The target is a 5'-deoxynucleotidase from the Patescibacteria group.

Target sequence: MKKENKNRSVEQIANFVYEAGALAKTPRSGLWVLGSGRQSVAEHILRTSYIAYALCHLTPEANKNRVIFLALMHDIGEGRTSDLNYIHQRYGRLAEGEAVKDIAASVPFGEEIKVAYEEEQARVSIEARLAKDADNLEWIATLREEEVKGNIKARSWVKIAEKRLKTEAGQAVGARLLKTNPDAWWFDEKDKWFVTRAPSEKPWKTAEKKEKRQEGKK

Starting minibinder sequence: SVAEKMDEVAKLIDEQPDPNDEFTQIAKRQLAYWRKQLAQTSPDDVAGRKYLMRLAKELEAELRKRQ

Predicted complex (target, then binder):
């Protein structure tokens, strides 16, 4: 009896492992309309989850684990339904709620998945609002990356996506993303290491230089 | 408030009559789930209980707005 229940749960988990892989095979269809770039739903969810984690540092009342879980689960149904872009949404609807219901029925922990999906959809909790902002911020970041590659069409799309942000933290990060070069975190034209490749100029020594300058200003 | 008036207008446009509003059904299921989680949480887990009570309170307030 216990052996049969554990064996059934293991079979359900194995199927879920393979189903999660479908997210990596599911394209974000908005990029087809944008005309440049490629992104899977899995790649979108990954960055969304990182953004959700980061927004929690600006929103201390939020439960960090919940925000991350909401972000992780928010598009899980798209492995079954695909991702529907704005052109197609005007003429059709995906049975996303039914897909999530079927996913929830396929695993022993499905109630948690369904509850997370519905919490994000309802957008009542601060955690759900932050997770939804993280979703929109991931889209803004994707659009900004395409814009700096030369896709001028992304400019107006970024403006629309920015209007969807509802939390103070989300709006602050969104405004900053519009002003930040996507390569700024790793590439600085003034860092001579990119010219010299000298070991003394390696990036990990940059923090030591900043500390020495701050000490000198005292 | 303007936000309250906008919510009332949205209801008039979307639903007439519909006692089974999809949002309302979702919110009721969410509230039941969080109340169940709260009932299963140790009284000694002060932070966990505070978090769960906030979730329930927020949903109760949202349901009151839509009556």
């Amino acid at each position: 009896m216990k052996k049969e229940n554990k064996n059934r749960s293991v079979e359900q988990i194995a199927n879920f492992v393979y189903e999660a892989g479908a997210l990596a095979k599911t394209p974000r269809s908005g990029l087809w309309v944008l005309g440049s770039g490629r992104q899977s739903v899995a790649e979108h969810i990954l960055r969304t989850s990182y953004i959700a984690y980061a927004l929690c540092h600006l929103t201390p009342e939020a439960n960090k684990n919940r925000v991350i879980f909401l972000a992780l689960m928010h598009d899980i149904g798209e492995g079954r339904t695909s991702d529907l872009n704005y052109i197609h949404q005007r003429y059709g609807r995906l049975a996303e709620g039914e897909a999530v219901k079927d996913i929830a029925a396929s695993v022993p922990f499905g109630e948690e998945i369904k509850v997370a999906y519905e919490e994000e959809q309802a957008r009542v909790s601060i955690e759900a609002r932050l997770a939804k902002d993280a979703d929109n911020l991931e889209w803004i970041a994707t659009l900004r990356e395409e814009e700096v590659k030369g896709n001028i069409k992304a400019r107006s799309w970024v403006k629309i996506a920015e209007k969807r942000l509802k939390t103070e933290a989300g709006q602050a990060v969104g405004a900053r993303l519009l002003k930040t070069n996507p390569d700024a975190w790793w590439f600085d034209e003034k860092d001579k290491w990119f010219v010299t490749r000298a070991p003394s100029e390696k990036p990990w020594k940059t923090a030591e230089k900043k500390e020495k300058r701050q000490e000198g200003k005292k | 408030s303007v936000a309250e008036k906008m919510d009332e207008v949205a209801k008039l446009i979307d639903e007439q009559p519909d006692p089974n509003d999809e949002f309302t059904q979702i919110a009721k299921r969410q509230l039941a789930y969080w109340r169940k989680q709260l009932a299963q949480t140790s009284p000694d887990d002060v932070a966990g209980r505070k978090y769960l009570m906030r979730l329930a309170k927020e949903l109760e307030a949202e349901l009151r707005k839509r009556q």

Every structure here, and every verdict on whether a mutation strengthens, weakens or preserves binding, is computed rather than measured.

## Round 1: positions 23 and 54

Do the binder mutations F23→Y and R54→M reduce predicted binding to the target?

Yes, they reduce it sharply. In the starting design, F23 on helix 2 rests against the target's A122 and V124, while R54 on helix 3 forms a salt bridge with target E127. Tyrosine brings a hydroxyl to a nonpolar contact, and methionine removes the charge. Either could be costly, but the variant has no reliable bound structure to inspect. The starting design remains the current lead.

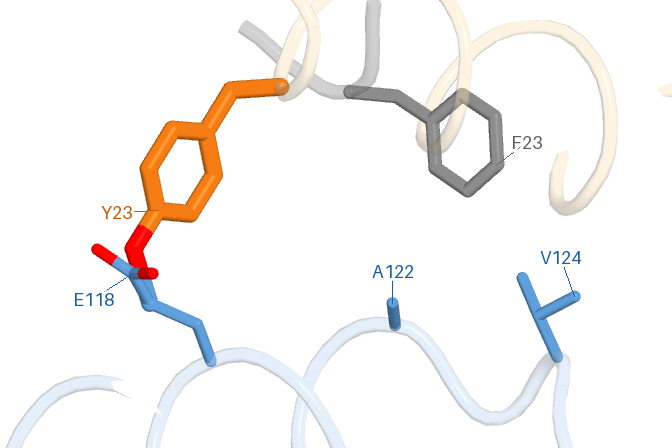
F23→Y is shown with the old side chain in gray, the new one in orange, and target residues E118, A122 and V124 in blue. These views use one predicted model apiece and draw its polar contacts as dashes; the description keeps to bonds found in a majority of the models.

## Round 2: positions 51 and 58

Would Y51→F with E58→L help or hurt the modelled interaction?

They would hurt it, and no dependable binding arrangement emerges. Both sites lie on helix 3, where Y51 leans on the target's N63 and R66, and E58 only grazes target residues V124 to I126. Losing polar groups may suit this partly polar surface poorly, though the two effects cannot be separated.

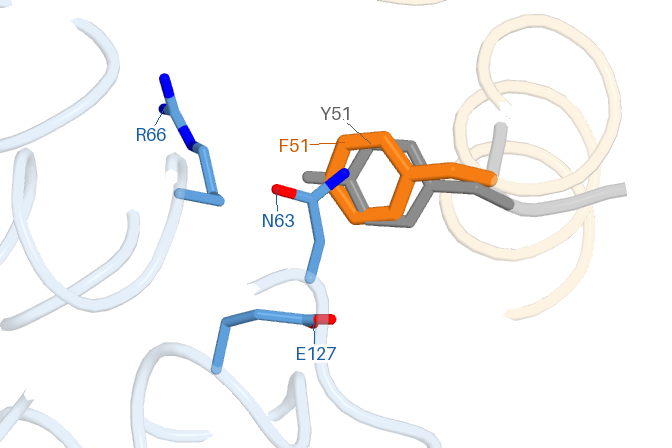
Y51→F appears beside target residues N63, R66 and E127.

## Round 3: position 55

True or false: relative to the current lead, L55→A is predicted to favor binding.

False; it is predicted to disfavor binding. L55 on helix 3 makes only glancing contact with the target's E119, S125 and E127, and the alanine variant cannot be placed with confidence. The contacts explain little, although leucine's bulk may support the binder's own helix packing.

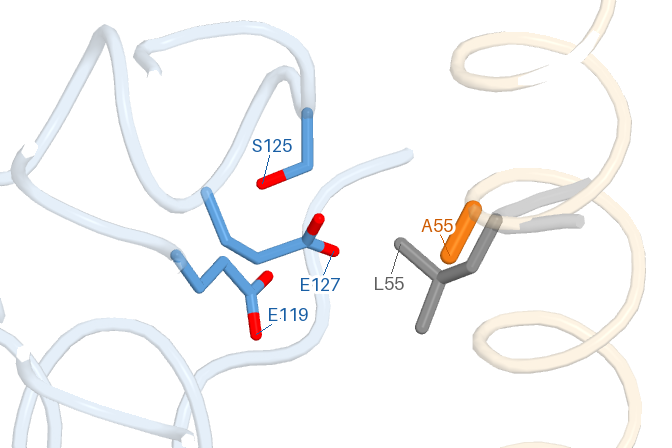
L55→A is drawn with target residues E119, S125 and E127.

## Round 4: position 51

Is the Y51→E variant predicted to be the better binder here?

Yes, it is predicted to be better, and it becomes the current lead. Glutamate keeps the contact with target N63 and adds a hydrogen bond to it, but gives up target R66 and sits near the like charge of target E127. Elsewhere, binder K36 gains a salt bridge to target E111, binder E58 settles against target S125 (also near E127), and binder W34 leaves R66. The benefit may come from this wider adjustment more than from any one bond.

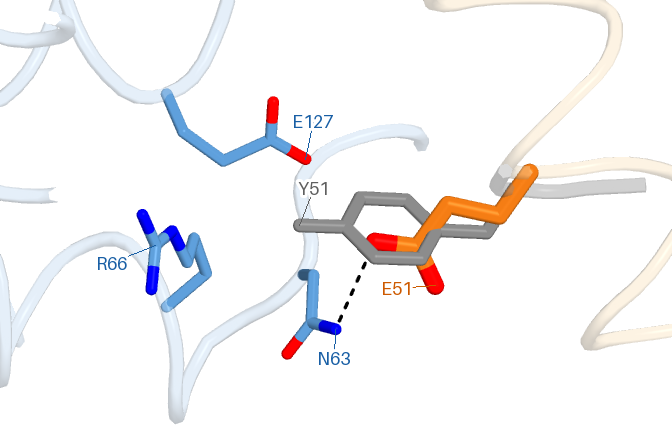
Y51→E is shown near target residues N63, R66 and E127.

## Round 5: positions 51 and 58

Do E51→F and E58→S undermine what the current lead does well?

Yes, predicted binding falls. Phenylalanine lies against the target's N63 and R66 but cannot make the hydrogen bond, while the short serine loses target S125 and just brushes V124. The binder shifts, bringing its Q30 against target E118 and its W34 against target R66 and V115. These added contacts apparently do not repay the losses.

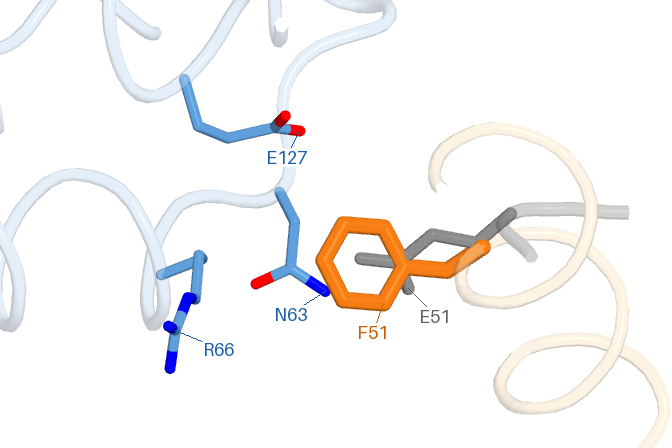
E51→F appears with target residues N63, R66 and E127.

## Round 6: position 30

Would Q30→Y be a step backward for this binder?

Yes, computed binding worsens greatly. Q30 on helix 2 sits against target E119, whereas the tyrosine variant finds no convincing placement. A large, rigid ring may simply not fit here.

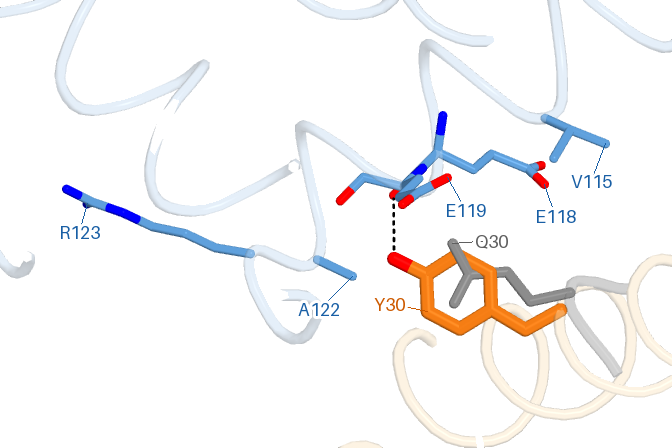
Q30→Y is drawn among target residues V115, E118, E119 and A122.

## Round 7: position 26

Does I26→Q reduce predicted binding to the target?

Yes, by a wide margin. I26 on helix 2 presses against target E118, and with glutamine the bound structure becomes uncertain. A polar partner might seem suitable for glutamate, but glutamate also has a hydrocarbon stem, which isoleucine probably covers better.

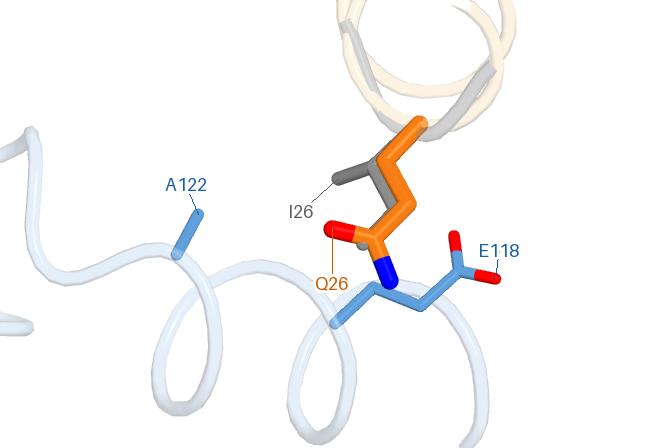
I26→Q is shown beside target residues E118 and A122.

## Round 8: positions 30 and 41

Would Q30→L with T41→I help or hurt the modelled interaction?

They would help, and both join E51 in the current lead. Leucine rests on target E119 as glutamine did, perhaps offering a better nonpolar fit at a similar size. Binder position 41 lies in a loop, with no lasting target contact before or after. That makes L30 the likelier contributor, but neither mutation is tested alone.

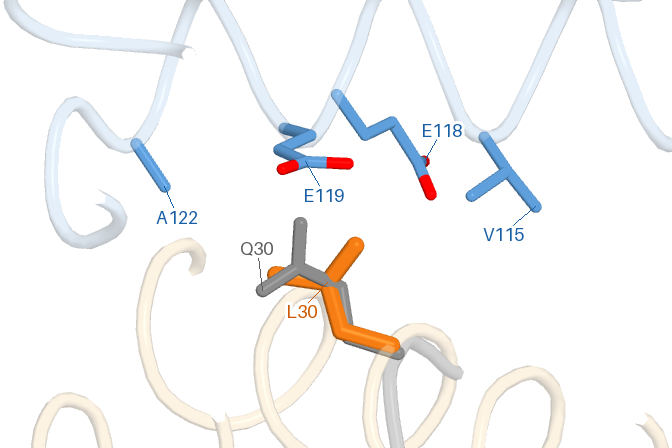
Q30→L appears among target residues V115, E118, E119 and A122.

## Round 9: positions 29 and 51

True or false: relative to the current lead, R29→H with E51→Y is expected to favor binding.

True, and both are carried forward. R29 on helix 2 forms a salt bridge with target E118 but lies near the positive charge of target K114. Histidine, smaller and mostly neutral, hydrogen-bonds to E118 and nestles against the target's K114, V115 and E118. The restored Y51 touches target N63 without the hydrogen bond and removes a negative charge near target E127. Relief of repulsion at either site could contribute, so this does not show that tyrosine alone beats glutamate.

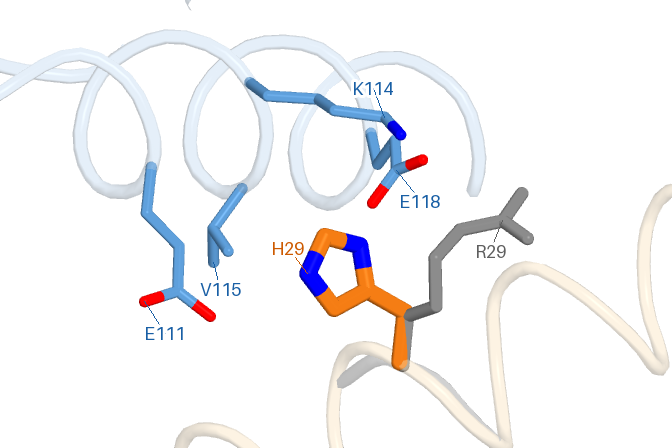
R29→H is drawn with target residues E111, K114, V115 and E118.

## Round 10: positions 30 and 59

Is the variant with L30→K and L59→F predicted to be the better binder?

No, it is predicted to be far worse, with no trustworthy bound structure. In the current lead, L30 meets target E119, and L59 on helix 3 lightly touches target V124. Lysine could in principle pair with E119, but may instead bury a charge in a snug space. Phenylalanine may also crowd its neighbors.

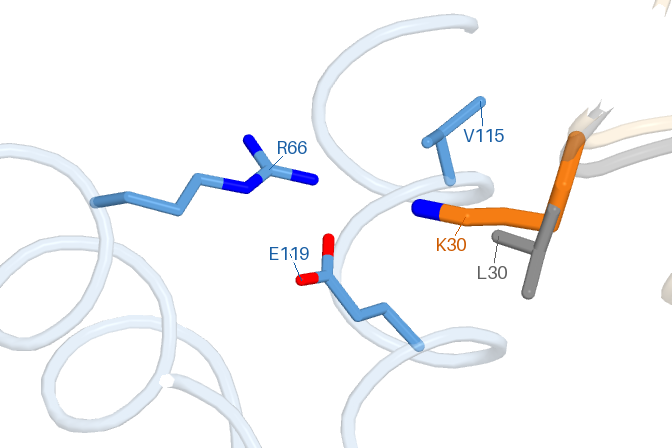
L30→K is shown near target residues R66, V115 and E119.

## Round 11: positions 29 and 54

Do H29→K and R54→H undermine the current lead's predicted binding?

Yes, severely, and the binder's position on the target becomes unclear. Replacing H29, which hydrogen-bonds to target E118, with lysine would return a positive charge to the vicinity of target K114. Histidine at 54 probably lacks the reach and charge to keep the salt bridge with target E127. Either or both may be responsible.

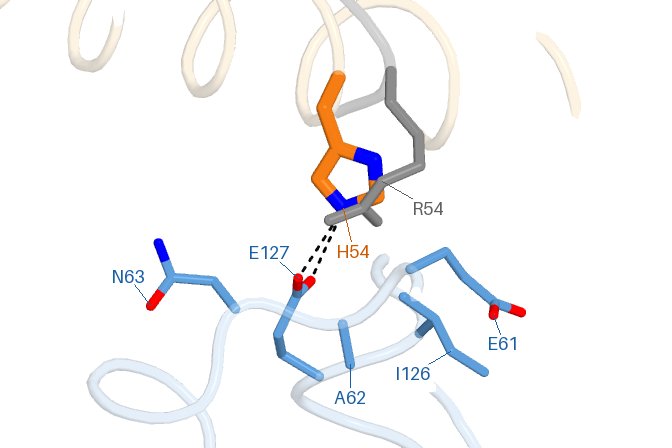
R54→H appears with target residues E61, N63, I126 and E127.

## Round 12: positions 23 and 54

Would F23→Q with R54→N be a step backward?

Yes, a large one in predicted binding. Glutamine replaces the ring that covers the target's A122 and V124, and the short, neutral asparagine cannot form a salt bridge with target E127. No reliable complex emerges, so these losses are inferred from the chemistry.

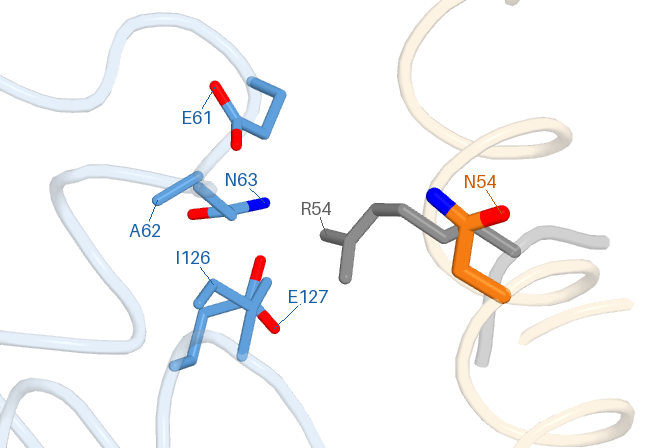
R54→N is drawn beside target residues E61, N63, I126 and E127.

## Round 13: position 51

Does Y51→Q reduce computed binding to the target?

Yes, it does. Glutamine keeps tyrosine's contact with target N63 and even adds a hydrogen bond, so the contacts do not explain the decline. Glutamate also bonds to N63 in round 4, which suggests that such a bond is not enough to improve a design.

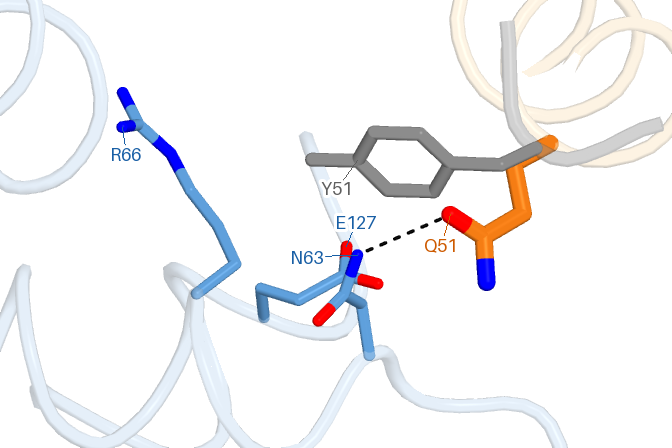
Y51→Q is shown with target residues N63, R66 and E127.

## Round 14: position 54

Would R54→Q help or hurt the predicted interaction?

It would hurt. The salt bridge to target E127 disappears, and glutamine finds no consistent partner. Binder E58 gains a salt bridge to target R129, apparently without making up the difference. As a lone mutation, this gives direct support for the value of arginine's charge and reach.

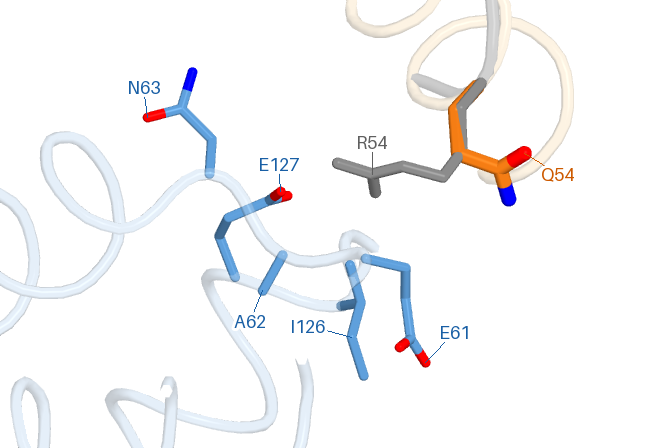
R54→Q appears near target residues E61, N63, I126 and E127.

## Round 15: positions 22 and 58

True or false: relative to the current lead, E22→Q with E58→L is predicted to favor binding.

False; the pair is predicted to disfavor it strongly. E22 on helix 2 hydrogen-bonds to target Q121, a contact that glutamine fails to keep. E58 lies against target S125 and hydrogen-bonds to the backbone of target I126, whereas leucine rests on target V124. The lost bonds seem to outweigh both the removal of a like charge near target E127 and a new hydrogen bond from binder H29 to target E111. Each mutation's share is unknown.

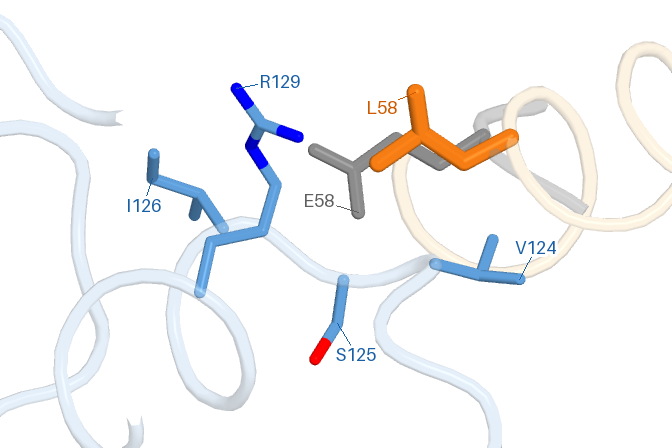
E58→L is drawn with target residues V124, S125, I126 and R129.

## What the predictions favor

The best design overall is the lead from round 9, which has a confidently modelled interface and is predicted to bind far better than the start. It carries R29→H, Q30→L and T41→I, with position 51 back at tyrosine.

Final sequence: SVAEKMDEVAKLIDEQPDPNDEFTQIAKHLLAYWRKQLAQISPDDVAGRKYLMRLAKELEAELRKRQ

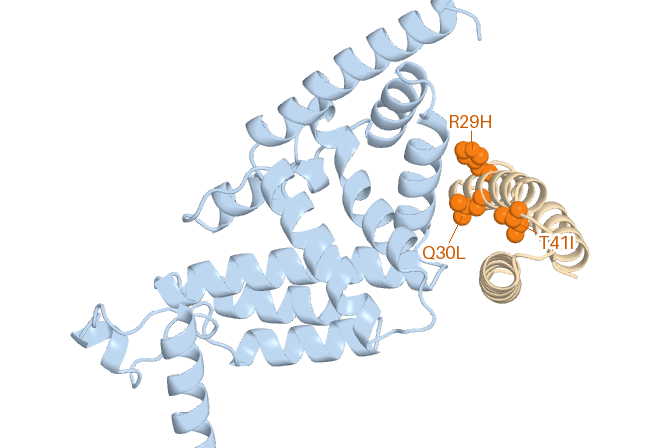
The whole final complex shows the target in pale blue and the binder in pale orange, with side chains that differ from the start as orange spheres.

On binder helix 2, the predictions favor nonpolar side chains of fitting size, even against acidic residues: F23 on the target's A122 and V124, I26 on its E118, and L30 on its E119. A mostly neutral H29 appears to suit the spot where target K114 and E118 meet. Binder E22 hydrogen-bonds to target Q121. Binder Y33 covers target E111 and V115, and binder K36 pairs with E111, though neither Y33 nor K36 is varied.

On helix 3, they favor a long, positive R54 for target E127, and probably a hydrogen-bond acceptor at 58 for the target's I126 backbone, while the untested E62 rests on target V124. Binder position 51, facing target N63, is less clear-cut: glutamate beats tyrosine in one background, and tyrosine beats glutamine in another.

The predictions argue against glutamine at binder positions 26 or 54, tyrosine at 30, and trimming L55 to alanine. More tentatively, since these mutations come in pairs, they disfavor added polarity at 23, lysine at 29 or 30, phenylalanine at 51 or 59, and replacing the glutamates at 22 and 58.